The binder covered a surface of a bacterial GTP cyclohydrolase 1 type 2 homolog made largely of loops, together with a short strand and some helical turns. Leucines and isoleucines lay there among charged side chains and exposed backbone groups. All structures and binding effects described here were computed, and would need experiments to confirm them.

Target sequence: MPSIHELTTYLETIAPSHYQEDYDNSGLLVGDPQTEITGVMISLDATEAVIDEAVAKGCNLVVAHHPIIFRGLKRLTGRNYVERVVIKAIREGVALYAIHTNLDNVYRNGVNGKIAEKLGLEGTRILAQKPLIKSGLLAPDPEVGSGMIGNLTAPMTETDFLQKLKDNMLVDCIKHTPLRGRMVQSIAVCGGSGGFLLPRAIAAGADFFITADYKYHEFFDADGQIVIADIGHYESEQFTINLLYEIISKKYSNFARYCTSVNTNPVHYF

Starting binder, a 75-residue minibinder: HDDDAFDDDDAEATPEERREALQLFRAFLRIARRNPNPTPAEKRFHFEILRALARTIFGNGANFSDDELEALIRQ

Modelled complex:
Amino acid sequence: MPSIHELTTYLETIAPSHYQEDYDNSGLLVGDPQTEITGVMISLDATEAVIDEAVAKGCNLVVAHHPIIFRGLKRLTGRNYVERVVIKAIREGVALYAIHTNLDNVYRNGVNGKIAEKLGLEGTRILAQKPLIKSGLLAPDPEVGSGMIGNLTAPMTETDFLQKLKDNMLVDCIKHTPLRGRMVQSIAVCGGSGGFLLPRAIAAGADFFITADYKYHEFFDADGQIVIADIGHYESEQFTINLLYEIISKKYSNFARYCTSVNTNPVHYF
Amino acid sequence: HDDDAFDDDDAEATPEERREALQLFRAFLRIARRNPNPTPAEKRFHFEILRALARTIFGNGANFSDDELEALIRQ
Repeated sequence: MPSIHELTTYLETIAPSHYQEDYDNSGLLVGDPQTEITGVMISLDATEAVIDEAVAKGCNLVVAHHPIIFRGLKRLTGRNYVERVVIKAIREGVALYAIHTNLDNVYRNGVNGKIAEKLGLEGTRILAQKPLIKSGLLAPDPEVGSGMIGNLTAPMTETDFLQKLKDNMLVDCIKHTPLRGRMVQSIAVCGGSGGFLLPRAIAAGADFFITADYKYHEFFDADGQIVIADIGHYESEQFTINLLYEIISKKYSNFARYCTSVNTNPVHYF
Repeated sequence: HDDDAFDDDDAEATPEERREALQLFRAFLRIARRNPNPTPAEKRFHFEILRALARTIFGNGANFSDDELEALIRQ
């Protein structure tokens, strides 16, 4: 049975920790890295229900895409959900590991690659490549950066694409800017809050930019140049659970791995 | 956030909450001590959780510097 450290070291060969955004805190939030793994629960979010599920299935590690501590921690009284999750993890002996924007930022085996796979996109590339230093020179790196762009195998109408997006990403509601009356083939994606990439998606000639967490006034930036489609944060990233299951299963077959059965999406549609 | 004058999150811990926080502090300190080479993110989480527990135990005015928390972990 591998240690937590062995698993996290392997995951960091896939998504190196230095690829994470400066504001991010990917890594082992709670837990002893020397502990032998008894089982892994994989989730988008580390909620109380996910920890309870981990305990019930004999798991001592939760691997989550989103870190539970995001806005800081003043006290640990259990009066809010963040505090209750941290308290429960400590009390139950369940380690919490977050693999977040570093997994967003890899071309191979990353969040945006899984979205592109679900949409059947071909000829994909990183939308905003991060610089790489080679021999003292700064150059774009095709293997690391934000977002992804690719092509549908054949053009389709905007309404057919919206239906495909809804079906393939299991989305109840798509918020989108006005349709342009054009055939669709070039698709830019960014799981989660990717609105900062809109200028890159426009400059790349994308027909649709698919992301989440768009605010009302930010939609105006489409300005007839692209269709913005906000599919919801959970919905855009939910297949990261299966991605992580696949990554871990490629290396390890001798401990239990579970995709959570808990729907952690806090947003419901009426 | 300065308009949060009625925010219950600033209320002092009850005696029961303080007792529980002391148990958690001991448990988490053992966890932190078994990670002798934490990543920068892990180190920040160690300090953040220990500082939050200390405030719960000793009151909202309790302050521990990063150096003090590091010394505590190294014991």

The binder met this surface with its N-terminal loop and first two helices. Mutations always refer to the binder, and each variant was built on the running best and compared with it.

## Variant 1: E20D, L53F

The predicted outcome of E20D and L53F was improved engagement of the target. In helix 2, L53 had packed against target L76, whereas the larger F53 also reached I90, plausibly filling more of this hydrophobic patch. In helix 1, the shorter D20 gave up the salt bridge to target R91. Neither mutation was tested alone, and both were carried forward.

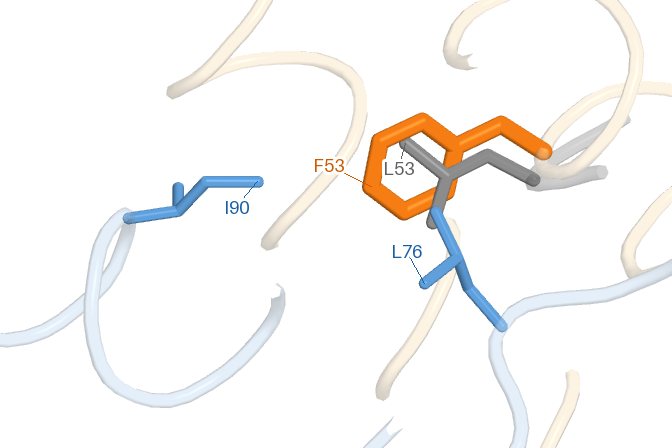
L53F beside target L76 and I90, with the old side chain gray, the new one orange and target residues blue. Only one of the repeated predictions is pictured each time, with dashes for its possible hydrogen bonds; a bond that most other predictions lack is treated as absent in the text.

## Variant 2: A11P, A52G

The A11P, A52G variant was weighed against the running best, and its predicted binding was far worse. In the N-terminal loop, P11 gained a backbone hydrogen bond to target R79. In helix 2, A52 had nestled against target L73, R75 and L76, while G52 made only a backbone hydrogen bond with L76. Glycine removes the packing methyl group and tends to destabilize helices, either of which might explain the loss.

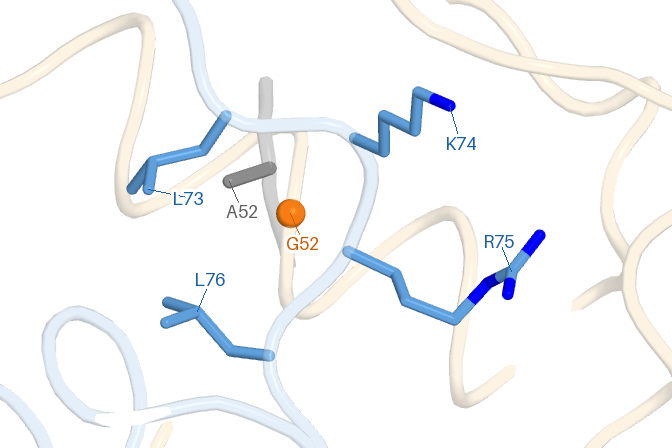
A52G with target L73, K74, R75 and L76.

## Variant 3: A52G, I73V

A52G and I73V together yielded a far looser binder in the prediction. The variant could not be placed reliably on the target. Binder I73, in helix 3, had made no lasting contact, so suspicion fell again on the missing methyl at position 52.

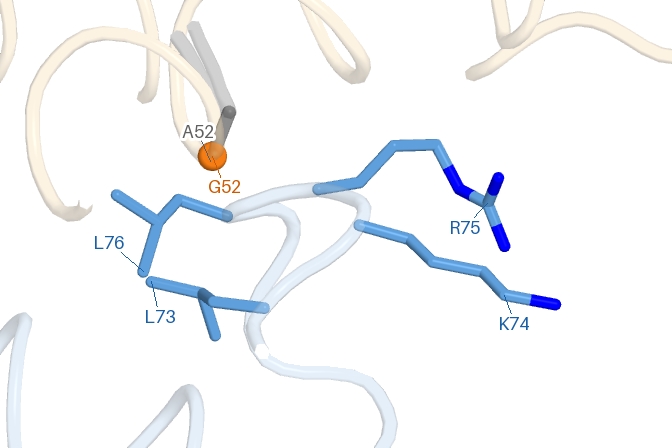
A52G laid onto the earlier design's pose, near target L73, K74, R75 and L76.

## Variant 4: F28M, A52G

For F28M with A52G, the computed outcome was a large loss, with the binding pose left uncertain. In helix 1, F28 had rested on target I90. Methionine is hydrophobic too, though flexible and without a flat ring, but its effect could not be separated from the glycine's.

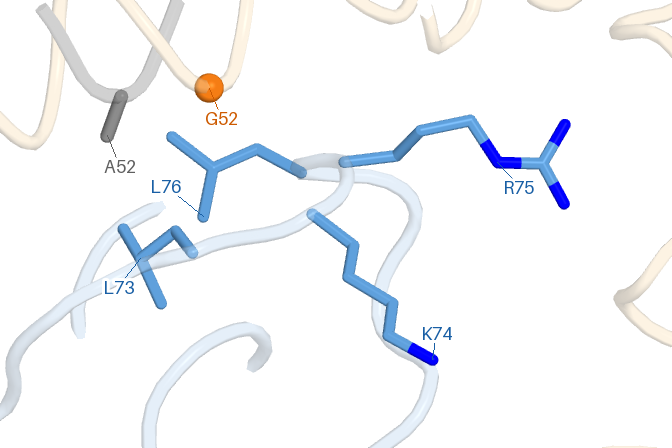
A52G shown against target L73, K74, R75 and L76.

## Variant 5: D10L, E48S, A52G

Binding of the D10L, E48S, A52G variant was predicted to be far worse, and no dependable pose emerged. Binder D10 had formed a salt bridge with target R75, which leucine cannot do. Binder E48 had lain against target G72 and L73 and hydrogen-bonded to the L73 backbone, probably beyond a serine's reach. All three mutations thus threatened the same target loop.

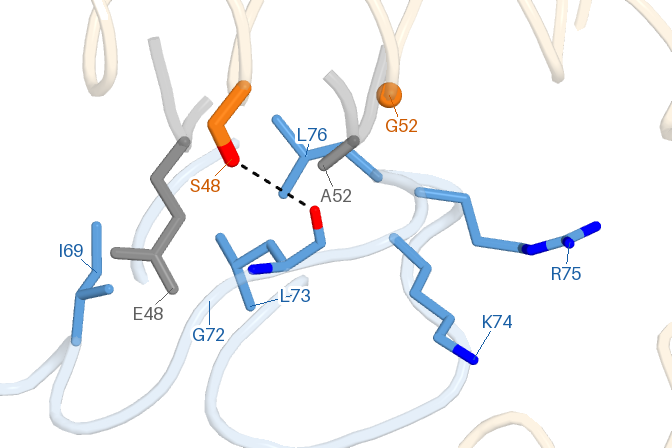
A52G and E48S with target I69, G72, L73, K74, R75 and L76.

## Variant 6: A52G, T56V

Applied together, A52G and T56V gave a much looser modelled binder with no trustworthy pose. T56, a turn along helix 2 from A52, had hydrogen-bonded to the backbone of target L76. Valine has a similar shape but lacks the hydroxyl, so either mutation might have contributed.

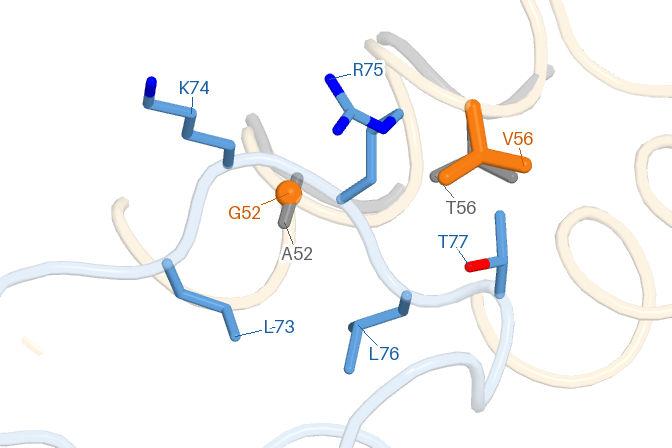
A52G and T56V laid onto the earlier design's pose, beside target L73 through T77.

## Variant 7: H1G, T56V

H1G and T56V left predicted engagement about the same, and were not kept. Position 1 had no steady contact either way. V56 traded the hydrogen bond for packing against target R75, L76 and T77, apparently a fair exchange. This pointed to A52G as the main cause of the previous loss.

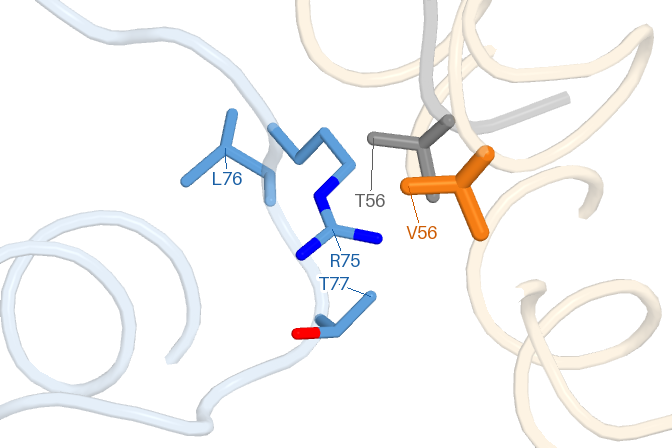
T56V with target R75, L76 and T77.

## Variant 8: A11P, I31M, E48D

Against the running best, the A11P, I31M, E48D variant was predicted to bind better, and it was carried forward. In helix 1, I31 had packed on target G31 and D32, while the longer M31 kept G31 and reached I90, possibly extending the hydrophobic contact. P11, like the alanine, only grazed target R75 and R79, and D48 lost the packing and hydrogen bond that E48 had made. No mutation could be credited alone, but proline 11 seemed an unlikely culprit in variant 2.

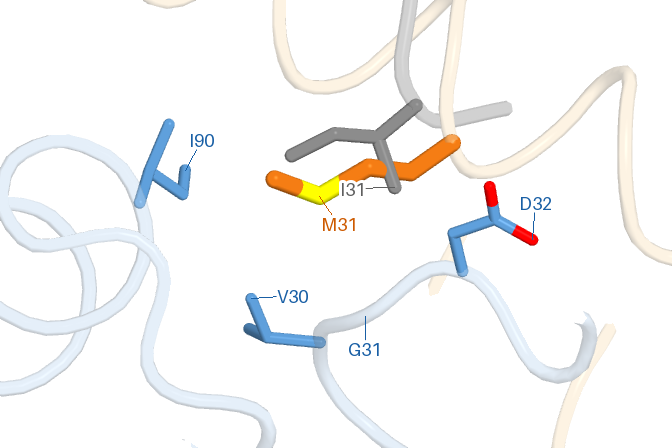
I31M with target V30, G31, D32 and I90.

## Variant 9: R26E, F64Y

R26E and F64Y yielded a tighter predicted binder, which became the running best. Neither position, one in helix 1 and the other in a loop, touched the target steadily before or after. Binder D48 took up packing on target F70 as binder I49 lost it, but the contacts did not explain the gain.

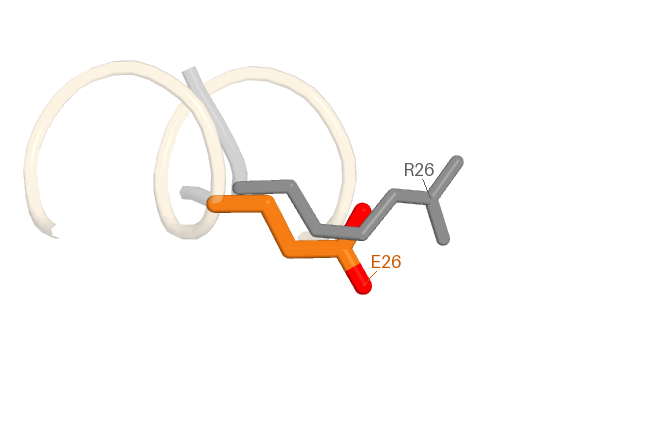
R26E, with no target residue close enough to be drawn.

## Variant 10: L24Q, A41F, E42D

The computed result of L24Q, A41F and E42D was a large loss, without a reliable pose. L24 in helix 1 had packed against target I87, I90 and R91, a largely nonpolar seat ill suited to glutamine. In helix 2, A41 had only skimmed target Q20 and D24 through S26, where a bulky ring might clash. The shorter D42 may also have missed E42's hydrogen bond to the target L28 backbone.

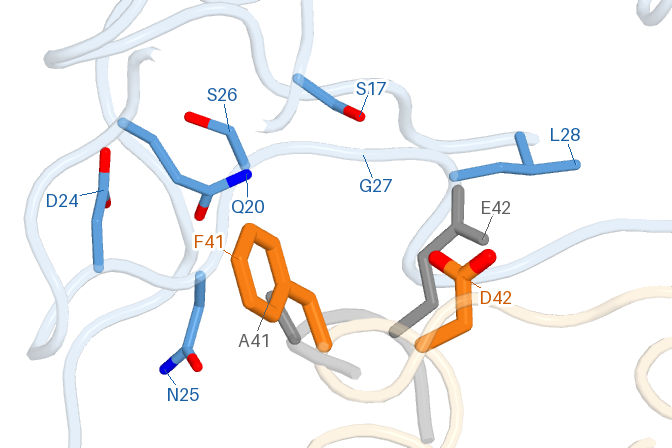
A41F and E42D laid onto the earlier design's pose, near target S17, Q20 and D24 through L28.

## Variant 11: E17H, F28H

The E17H, F28H variant was judged far worse in predicted binding, and its placement was unresolved. In helix 1, E17 had leaned on target T77, and F28 on V30 and I90. Histidine keeps a ring at 28 but is smaller and more polar, probably a poor match for those aliphatic partners, although E17H may have shared the blame.

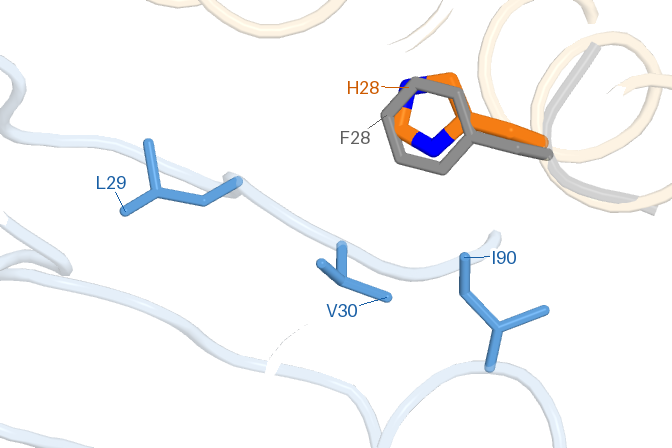
F28H laid onto the earlier design's pose, with target L29, V30 and I90.

## Variant 12: F6E, R55Q

F6E and R55Q made for a looser binder in the model. Loop position 6 had no steady contact in either form. R55 in helix 2 had lain along target K74 and R75 and hydrogen-bonded to the K74 backbone, whereas the shorter Q55 hardly reached them. Binder D10 also lost its salt bridge to target R75, so a weaker hold on this loop was a plausible cause.

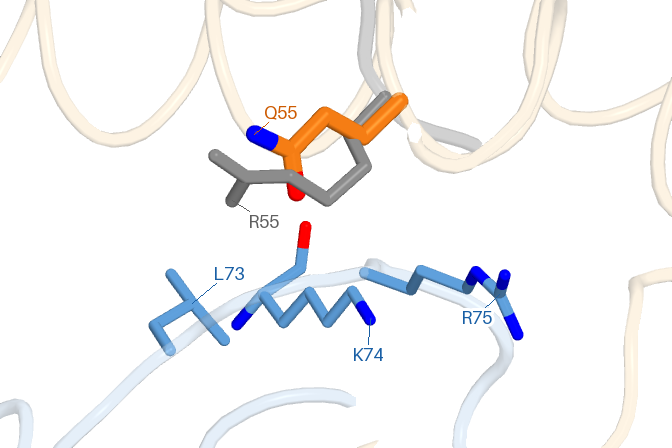
R55Q with target L73, K74 and R75.

## Variant 13: N35R, E42Q, R55W

Predicted engagement fell sharply with N35R, E42Q and R55W, and no pose could be trusted. Loop residue N35 had packed on target P33. Q42 removed a negative charge close to target E12, which might have been expected to help, while W55 replaced the flexible arginine beside the target K74 backbone with a bulky ring. The individual effects remained unknown.

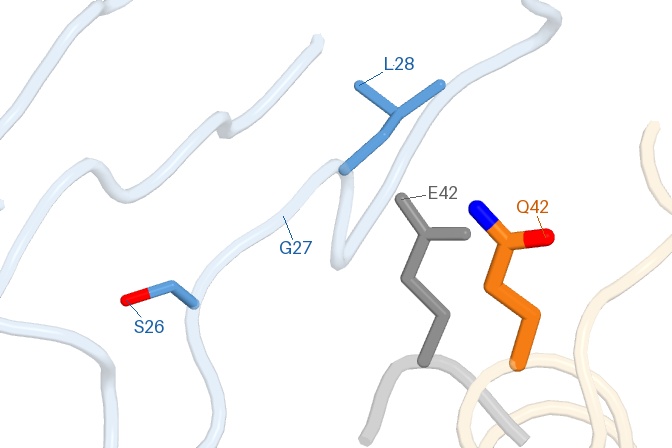
E42Q with target S26, G27 and L28.

## Variant 14: A27M, R34Y

With A27M and R34Y, modelled binding was far worse than the running best's, and the pose was doubtful. In helix 1, R34 had made a salt bridge with target D32 and hydrogen bonds with Q34, and tyrosine cannot supply that charge. A27 had only brushed target I90, so methionine might also have crowded the site.

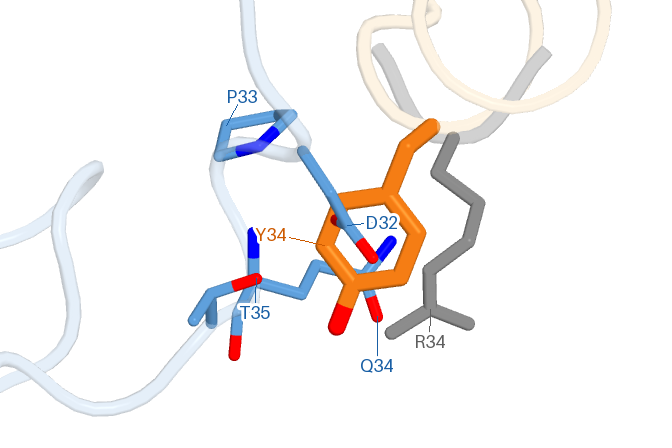
R34Y laid onto the earlier design's pose, beside target D32, P33, Q34 and T35.

## Variant 15: E42D, R44Q, F45G

E42D, R44Q and F45G produced a far looser predicted binder that found no convincing pose. F45 had packed among target L29, I68 and F70, and glycine would both empty that space and weaken helix 2. Binder R44 had hydrogen-bonded to the backbone of target D22 and D24, and E42 to that of L28, so shortening them may have added to the loss.

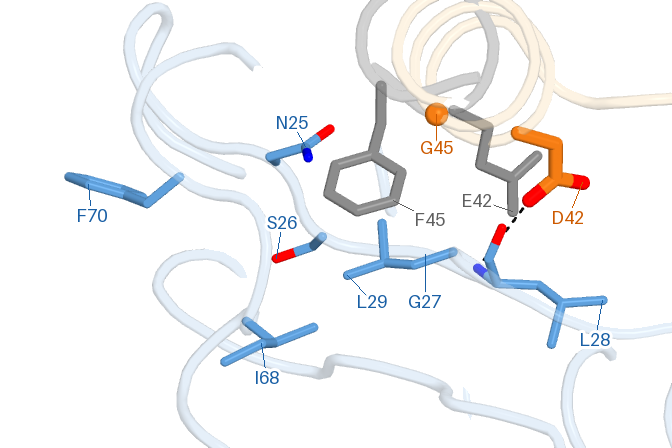
E42D and F45G with target N25 through L29, I68 and F70.

## Variant 16: P11A, F28M, M31I

The predicted outcome of P11A, F28M and M31I was a large loss. M28 kept target I90 but lost V30, and I31 touched only target G31, giving up D32 and I90. Position 11 moved its backbone hydrogen bond from target R79 to R75, and binder D10 lost its salt bridge. Thinner hydrophobic packing and a shifted loop may both have mattered.

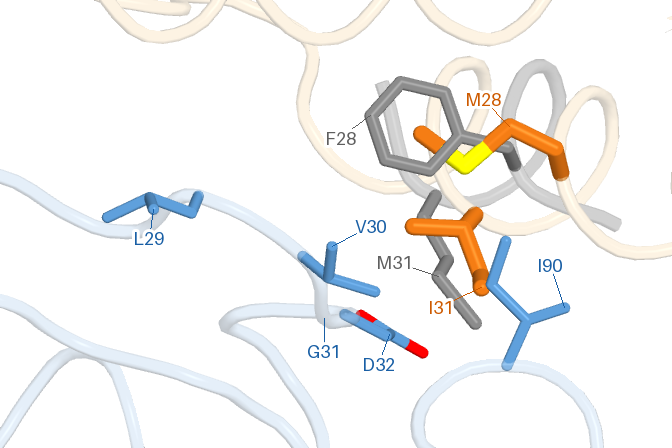
M31I and F28M with target L29, V30, G31, D32 and I90.

## What the predictions favored

The best design overall was variant 9, carrying A11P, E20D, R26E, I31M, E48D, L53F and F64Y. It was predicted to bind far better than the starting design, with a confidently modelled interface.

Final sequence: HDDDAFDDDDPEATPEERRDALQLFEAFLRMARRNPNPTPAEKRFHFDILRAFARTIFGNGANYSDDELEALIRQ

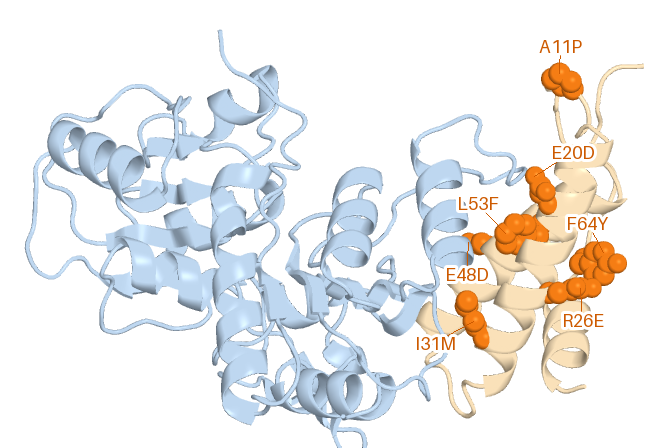
The whole final complex, with the target pale blue, the binder pale orange and side chains that differ from the start as orange spheres.

The predictions favored a hydrophobic center, with binder L24, F28, M31 and F53 gathered around target I90, F45 against L29, I68 and F70, and I49 against L76 and V86. Position 52 appeared to need its small alanine side chain against the target's L73 to L76 loop, while 56 tolerated threonine or valine.

Around the rim they favored charged or hydrogen-bonding side chains: binder D10 and D20 paired with target R75 and R91 in the final model, R34 with D32, and E42, R44 and R55 reached the target's exposed backbone.

Mutations were always tested in combination, so these preferences were inferences. The predictions argued most consistently against glycine at 52, and more tentatively against glycine at 45, polar residues at 24 or 28, methionine at 28, and replacing R34, E42 or R55.